Scientist: The binder covers a mostly helical surface of TnsA endonuclease, from Gammaproteobacteria, where aromatic and aliphatic side chains lie among charged ones.

The target sequence is MPPCLLLELKPRKALKENIDQLRDGFYAAREYASSMQGWRFEVRTELSLIPALVSNANFLARYHAISLEDQFPDYPKRLFEELSARGRATPEILITACCSTFEEKAMALPYVWAMLAQRIVAFDIYSPIDNRSPIWIPS

The starting 65-residue minibinder is MRTVRLRSGDDVVTFTRNEETGLYRVRLEAKGKVVEVEADEEDAFDLVFSAQQLPEFYGAEVTVE

A model of the two together, with the target as the first chain:
């Protein structure tokens, strides 16, 4: 069975859209519309910056509670040390430098998000986070 | 051979390598629906991040079996 037919739809987009559709009726909560009125106004004047800021904050919120200490394997320590040696990198670069298998990379990636959430590592809050976003040690 | 799993309650994404082809079977089970695609390792790993970006998977535990 050739997988080539699926390449046009890009698995990332198809996977995300299906989940988003299922979620929209559940999360279509505008009950805080008044809190978003200022956001809507700012979006009209600086449209690309405000959505990223909100989506980044929502994404990182769940990683704030993840413990960076006493981890086995010690991914937080490895990732932080690698970034410190480089000064600036991307999540993909760090994961690739610190891990060799798909499984290790997948297990380590949440700790990158946790370090961003806990402000141990900095990033551009006005750009959407992804595996290729620049991150660095804050001054 | 290992399977990587992201789980949030009853919602699950799994990544399983086909040792004969080297391709990954990526399977999402959520809200009574199943979506399944096959991808090379690079695209499969990008799908790990894509799954983490879904609000129901924020902070989801990653396990290897």
């Amino acid at each position: 069975m050739p997988p080539c037919l699926l390449l046009e739809l890009k698995p990332r987009k198809a996977l995300k859209e299906n989940i988003d559709q299922l979620r929209d009726g559940f999360y279509a909560a505008r009950e805080y519309a008044s809190s978003m009125q200022g956001w809507r106004f700012e979006v009209r004047t600086e449209l690309s910056l405000i959505p990223a800021l909100v989506s980044n904050a929502n994404f990182l919120a769940r990683y704030h509670a993840i413990s960076l200490e006493d981890q086995f394997p010690d991914y937080p320590k490895r990732l932080f040390e690698e970034l410190s040696a480089r000064g600036r990198a991307t999540p993909e670069i760090l994961i690739t430098a610190c891990c060799s298998t798909f499984e290790e990379k997948a297990m380590a990636l949440p700790y990158v998000w946790a370090m961003l959430a806990q402000r141990i590592v900095a990033f551009d809050i006005y750009s959407p986070i992804d595996n290729r976003s620049p991150i660095w040690i804050p001054s | 051979m290992r399977t990587v799993r992201l789980r949030s309650g009853d919602d699950v994404v799994t990544f399983t390598r086909n040792e004969e082809t080297g391709l990954y079977r990526v399977r999402l089970e959520a809200k009574g629906k199943v979506v399944e695609v096959e991808a090379d390792e690079e695209d499969a790993f990008d799908l790990v991040f894509s799954a983490q970006q879904l609000p129901e998977f924020y902070g989801a535990e990653v396990t290897v079996e």

How do they meet?

Colleague: The binder's helix lies against target Phe59, Phe102, Leu109 and Trp113, the following loop reaches target Arg62 and Tyr63, and the outer strands cover target Glu103 through Met107. Every structure and binding outcome here is computed, not measured.

Scientist: True or false: the binder edit Gly59→Asp strengthens binding.

Colleague: False; predicted binding weakens. This loop glycine's backbone hydrogen-bonds to target Tyr63, and the mutant has no reliable pose. The loop may need a conformation that glycine adopts most easily.

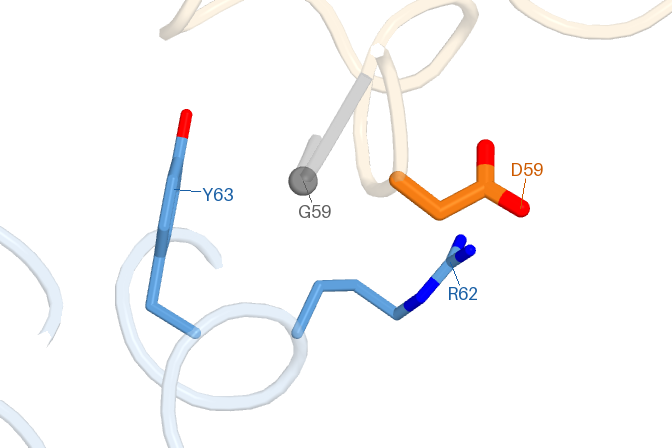
Gly59→Asp, overlaid on the earlier pose near target Arg62 and Tyr63, with the old side chain gray, the new orange and target residues blue. Only one of the repeated predictions is pictured each time, with dashes for its possible hydrogen bonds; the discussion ignores those that don't recur across predictions.

Scientist: Is the Glu38→Lys mutant worth pursuing?

Colleague: Not for binding, which is predicted to stay about the same. Neither side chain at this fourth-strand position steadily touches the target, so the charge probably matters little.

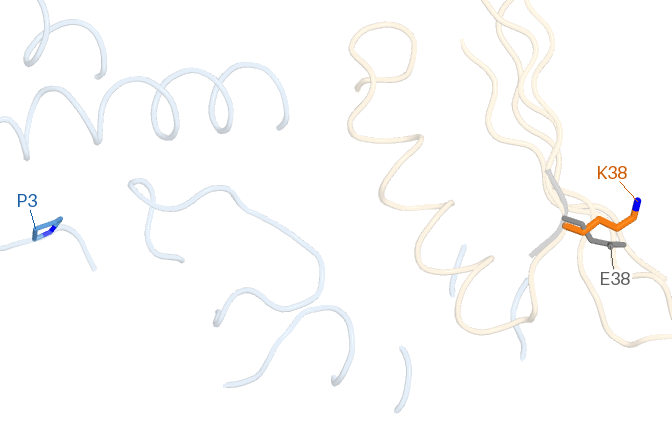
Glu38→Lys, with target Pro3.

Scientist: What is the expected effect of Phe45→Met?

Colleague: It is expected to enhance binding, and this mutant becomes the working design. Both helix residues contact target Phe102, Lys105 and Ala106, but methionine trades target Leu109 for Ile95. Its flexible chain may fit better than a rigid ring. Binder Glu41 also gains a salt bridge to target Lys105, though binder Glu42 approaches the like-charged target Glu92.

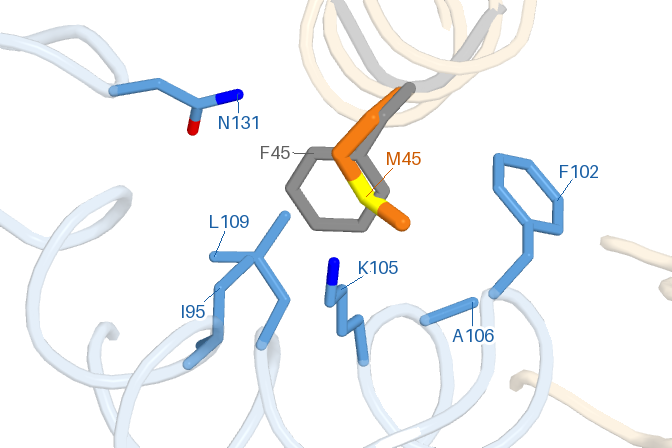
Phe45→Met, with the old binder overlaid on the new pose, near target Ile95, Phe102, Lys105, Ala106 and Leu109.

Scientist: Imagine the working design with only Asp11→Leu changed. How would affinity compare?

Colleague: Predicted affinity is far lower. Neither residue at this second-strand position has a steady target contact, yet the pose shifts, separating binder Leu47 from target Ile19 and binder Phe49 from target Phe59. Any effect is presumably indirect.

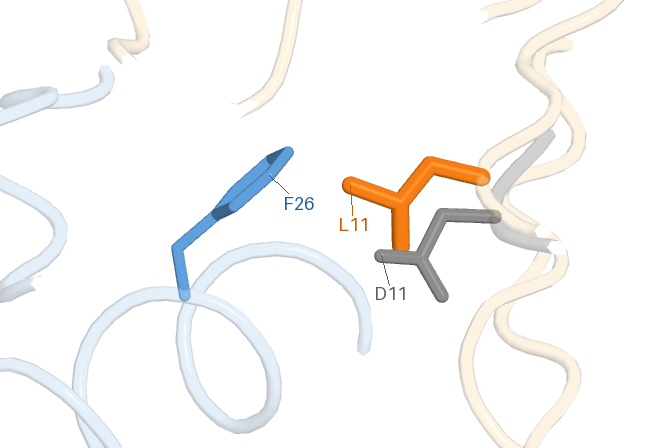
Asp11→Leu, with target Phe26.

Scientist: Is binding lost with Phe15→Trp and Phe57→Ile together?

Colleague: Yes, predicted binding declines. The larger ring on the second strand still meets target Phe102, and the loop isoleucine grazes target Arg62, where phenylalanine had no steady contact. But the binder moves, and its Tyr58 leaves target Asn58 and Phe59. Either edit could be responsible.

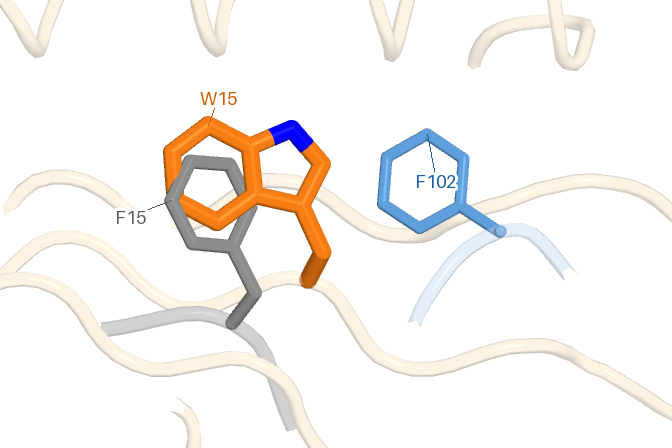
Phe15→Trp, beside target Phe102.

Scientist: True or false: Gln52→Asp with Tyr58→Met strengthens binding.

Colleague: False; predicted binding is far weaker, with no dependable pose. The helix glutamine hydrogen-bonded to target Trp113, and the loop tyrosine rested against target Asn58, Phe59 and Arg62. Burying a charge or losing a ring could each be costly.

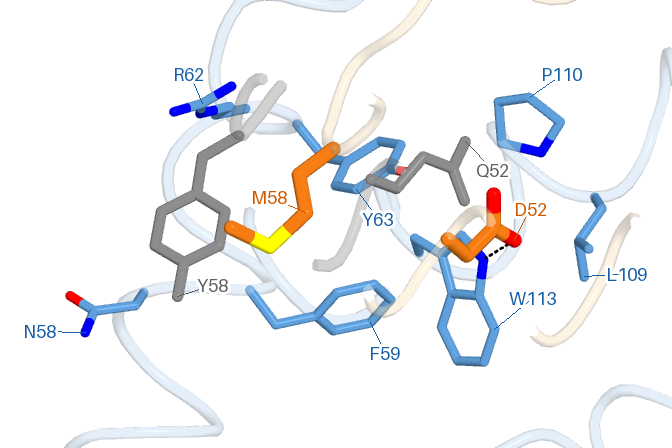
Gln52→Asp and Tyr58→Met, with target Asn58, Phe59, Arg62, Tyr63 and Trp113.

Scientist: Is Ser8→Arg worth pursuing?

Colleague: Yes, it is predicted to bind better and joins the working design. The contacts don't explain why. The first-strand serine had no steady partner, while arginine sits near target Arg62, another positive charge. Binder Glu41 also loses its salt bridge.

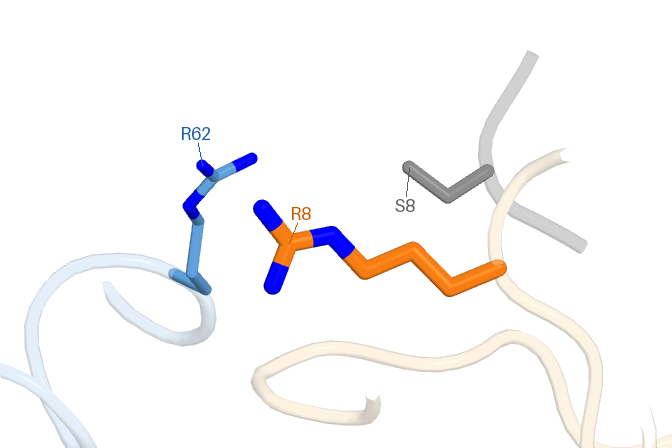
Ser8→Arg, near target Arg62.

Scientist: What should I expect from Gln52→His with Gln53→Met?

Colleague: Enhanced binding is expected, and both helix edits carry forward. Histidine replaces the hydrogen bond to target Trp113 with one to Tyr63, and nestles against target Tyr63 and Leu109. Methionine keeps target Phe59 and adds Trp113, plausibly suiting those rings better than a polar amide does. In the shifted pose, binder Phe49 gains target Pro91 and Glu92, while binder Asp46 loses its salt bridge to target Arg132. Neither edit can take sole credit.

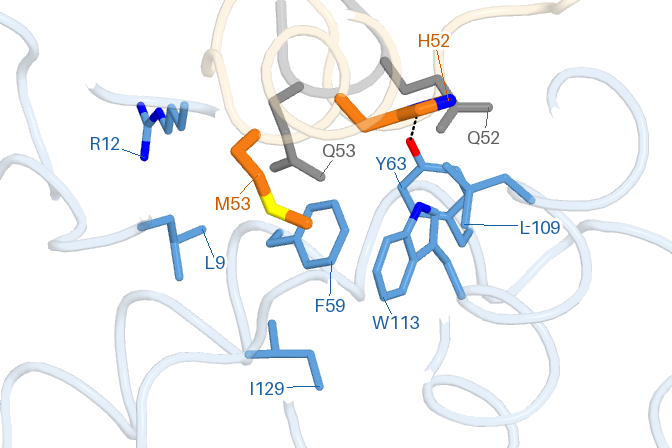
Gln52→His and Gln53→Met, with target Phe59, Tyr63, Leu109 and Trp113.

Scientist: Suppose the working design carries Asp11→Asn and Phe49→Tyr. How does affinity compare?

Colleague: Predicted affinity is comparable, so neither is kept. Asparagine, like aspartate, has no steady contact. On the helix, tyrosine retains target Glu92, Leu109 and Asn131 but gives up Pro91, Ile95 and Trp113. Contacts gained as the pose shifts, such as binder Met53 with target Asp130, may compensate.

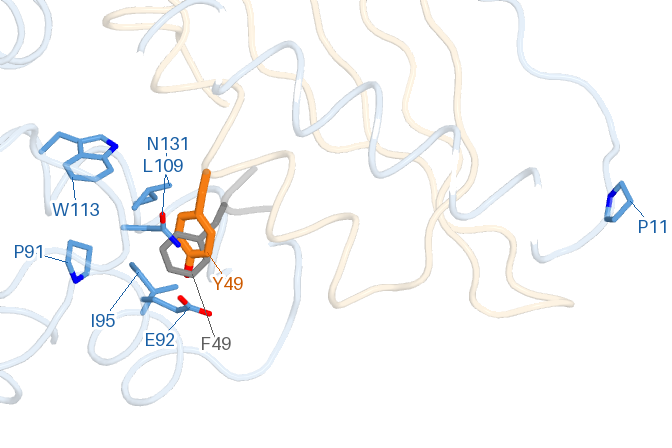
Phe49→Tyr, with target Pro91, Glu92, Ile95, Leu109, Trp113 and Asn131.

Scientist: Is binding lost with Arg2→Lys?

Colleague: No, it is preserved in the prediction, and the working design stays. Despite a pose shift, either long, positive side chain on the first strand lies against target Glu103.

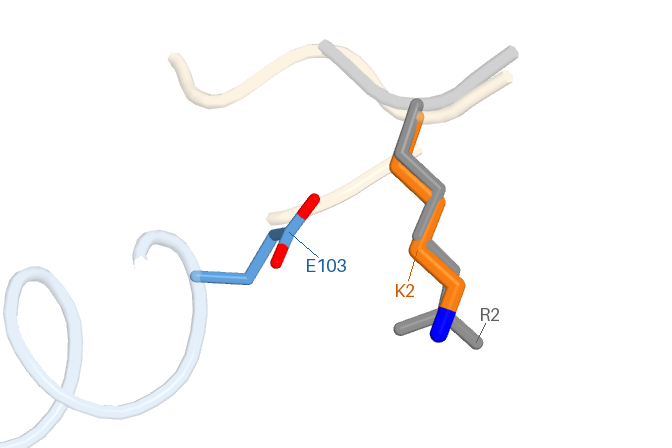
Arg2→Lys, with the old binder overlaid on the new pose, beside target Glu103.

Scientist: True or false: Phe49→Tyr with Ala60→Val strengthens binding.

Colleague: False; modelled binding is far weaker. Tyrosine again misses target Pro91 and Trp113, while the loop valine, like alanine, only brushes target Tyr63. The binder shifts, and its Val4 leaves target Ala106. Tyrosine's earlier tolerance casts suspicion on valine.

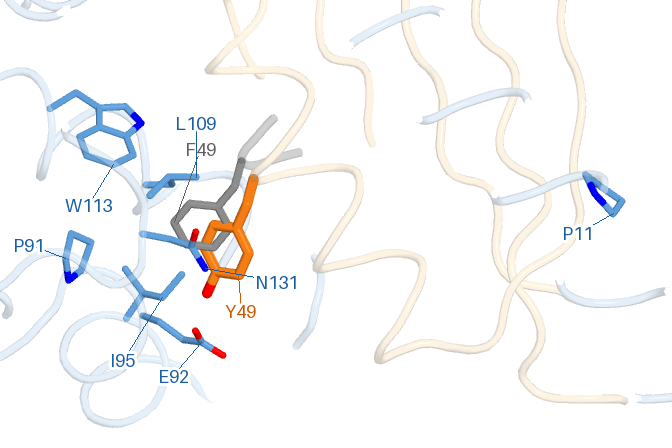
Phe49→Tyr, with target Pro91, Ile95, Leu109 and Trp113.

Scientist: Is Ala60→Val alone worth pursuing?

Colleague: No, it is predicted to bind far worse, so valine suffices for a large drop. The light touch on target Tyr63 remains, but the pose moves and binder Val4 again loses target Ala106. A branched side chain may distort the loop beside binder Gly59.

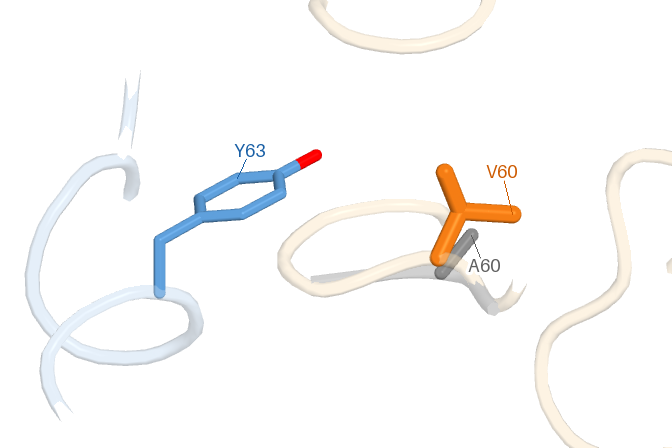
Ala60→Val, near target Tyr63.

Scientist: What effect is expected from Ser50→Gln?

Colleague: Essentially no effect on binding is expected, so serine stays. The pose shifts, but neither polar residue at this helix position finds a steady partner.

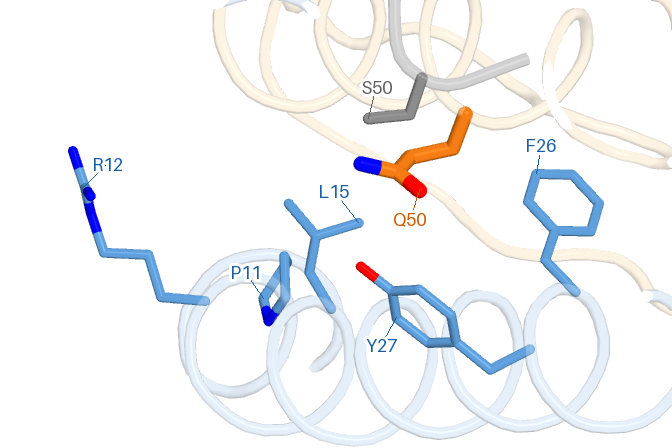
Ser50→Gln, with target Pro11, Arg12, Leu15, Phe26 and Tyr27.

Scientist: Imagine a mutant with Met45→Phe and Leu54→Met. How would its affinity compare?

Colleague: It is predicted to be lower. The restored phenylalanine keeps target Phe102 and Lys105 and reaches Ile95, which binder Phe49 loses as the pose changes. The loop methionine touches target Phe26, where leucine had no steady contact. This fits the earlier preference for binder Met45, though the edits aren't separated.

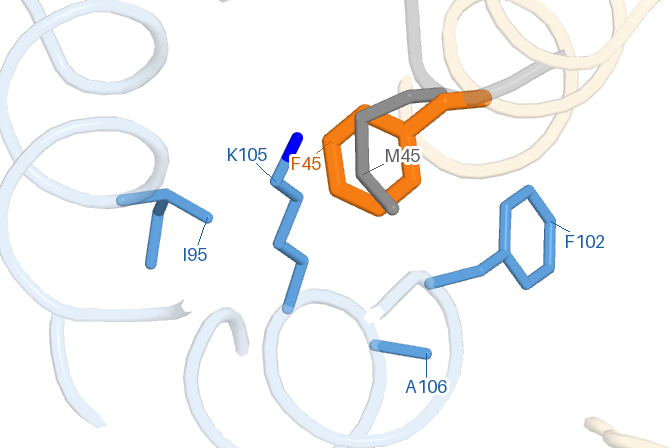
Met45→Phe, with target Ile95, Phe102, Lys105 and Ala106.

Scientist: Is binding lost with Phe49→Ile?

Colleague: Yes, predicted binding falls sharply. Isoleucine holds target Leu109 and Asn131 but loses Pro91, Glu92, Ile95 and Trp113, and the pose shifts. Since tyrosine was tolerated alongside Asp11→Asn, this site seems to need a ring's reach as well as hydrophobicity.

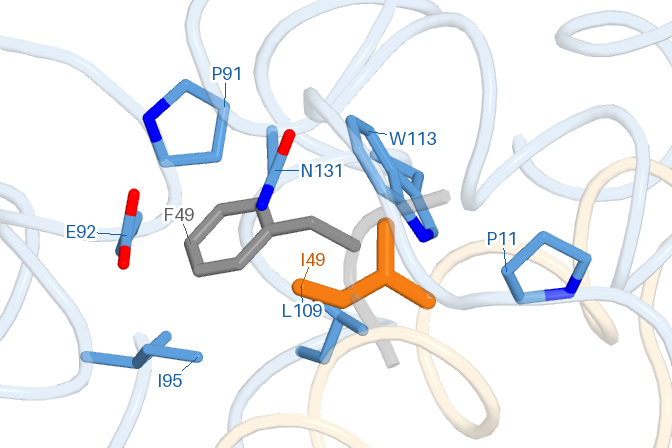
Phe49→Ile, with target Pro91, Glu92, Ile95, Leu109, Trp113 and Asn131.

Scientist: True or false: Glu56→Ile strengthens binding.

Colleague: False; computed binding gets weaker. The loop glutamate had no steady contact, whereas isoleucine meets target Ala29, and binder Leu28 shifts onto target Gly25 and Phe26. These added contacts don't explain the decline.

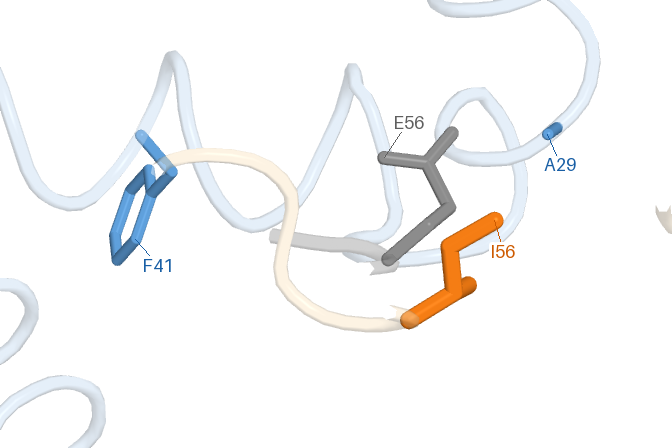
Glu56→Ile, with target Ala29 and Phe41.

Scientist: Is Met53→Ala worth pursuing?

Colleague: No, it is predicted to bind far worse. Methionine spans target Phe59 and Trp113, while alanine has no steady contact and the pose shifts. A methyl group is probably too short to cover those rings.

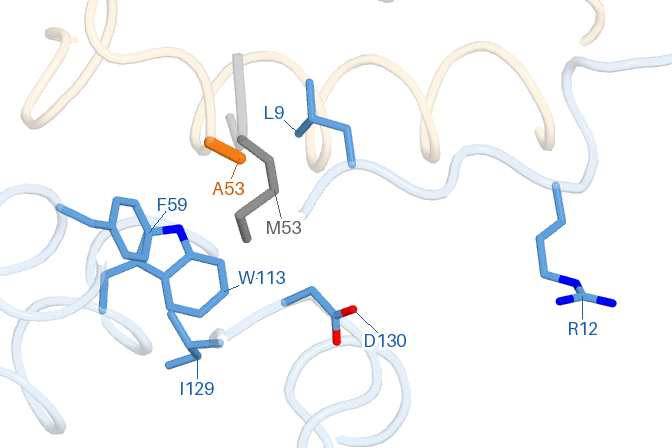
Met53→Ala, with target Phe59, Trp113, Ile129 and Asp130.

Scientist: Which design is best overall?

Colleague: The one combining Ser8→Arg, Phe45→Met, Gln52→His and Gln53→Met. It has a confidently modelled interface and is predicted to bind far better than the start.

Its sequence is MRTVRLRRGDDVVTFTRNEETGLYRVRLEAKGKVVEVEADEEDAMDLVFSAHMLPEFYGAEVTVE

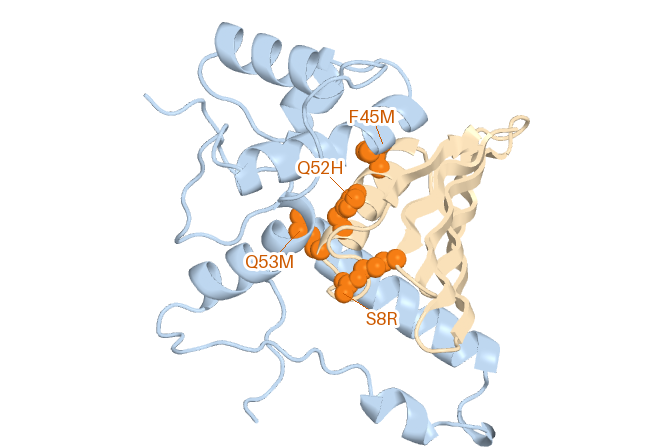
The final complex, with the target pale blue, the binder pale orange and side chains that differ from the start as orange spheres.

Scientist: What does this target want from a binder?

Colleague: The predictions favor a largely hydrophobic helix face: flexible Met45 against target Phe102 and Lys105, aromatic Phe49 among target Pro91, Ile95, Leu109 and Trp113, and long Met53 across target Phe59 and Trp113. Binder His52, introduced with Met53, offers a ring and a hydrogen bond to target Tyr63.

In the binder's loop, they favor keeping Tyr58 against target Phe59 and Arg62, and small Gly59 and Ala60 near target Tyr63. On its strands, Val4, Val62 and Val64 supply nonpolar contacts, position 2 accepts arginine or lysine, and Arg8 is favored for unclear reasons.

The predictions argue against shortening binder residue 53, swapping the ring at 49 for isoleucine, enlarging 59 or 60, and replacing acidic Asp11 or Glu56 with branched hydrophobic residues, even though neither steadily touches the target.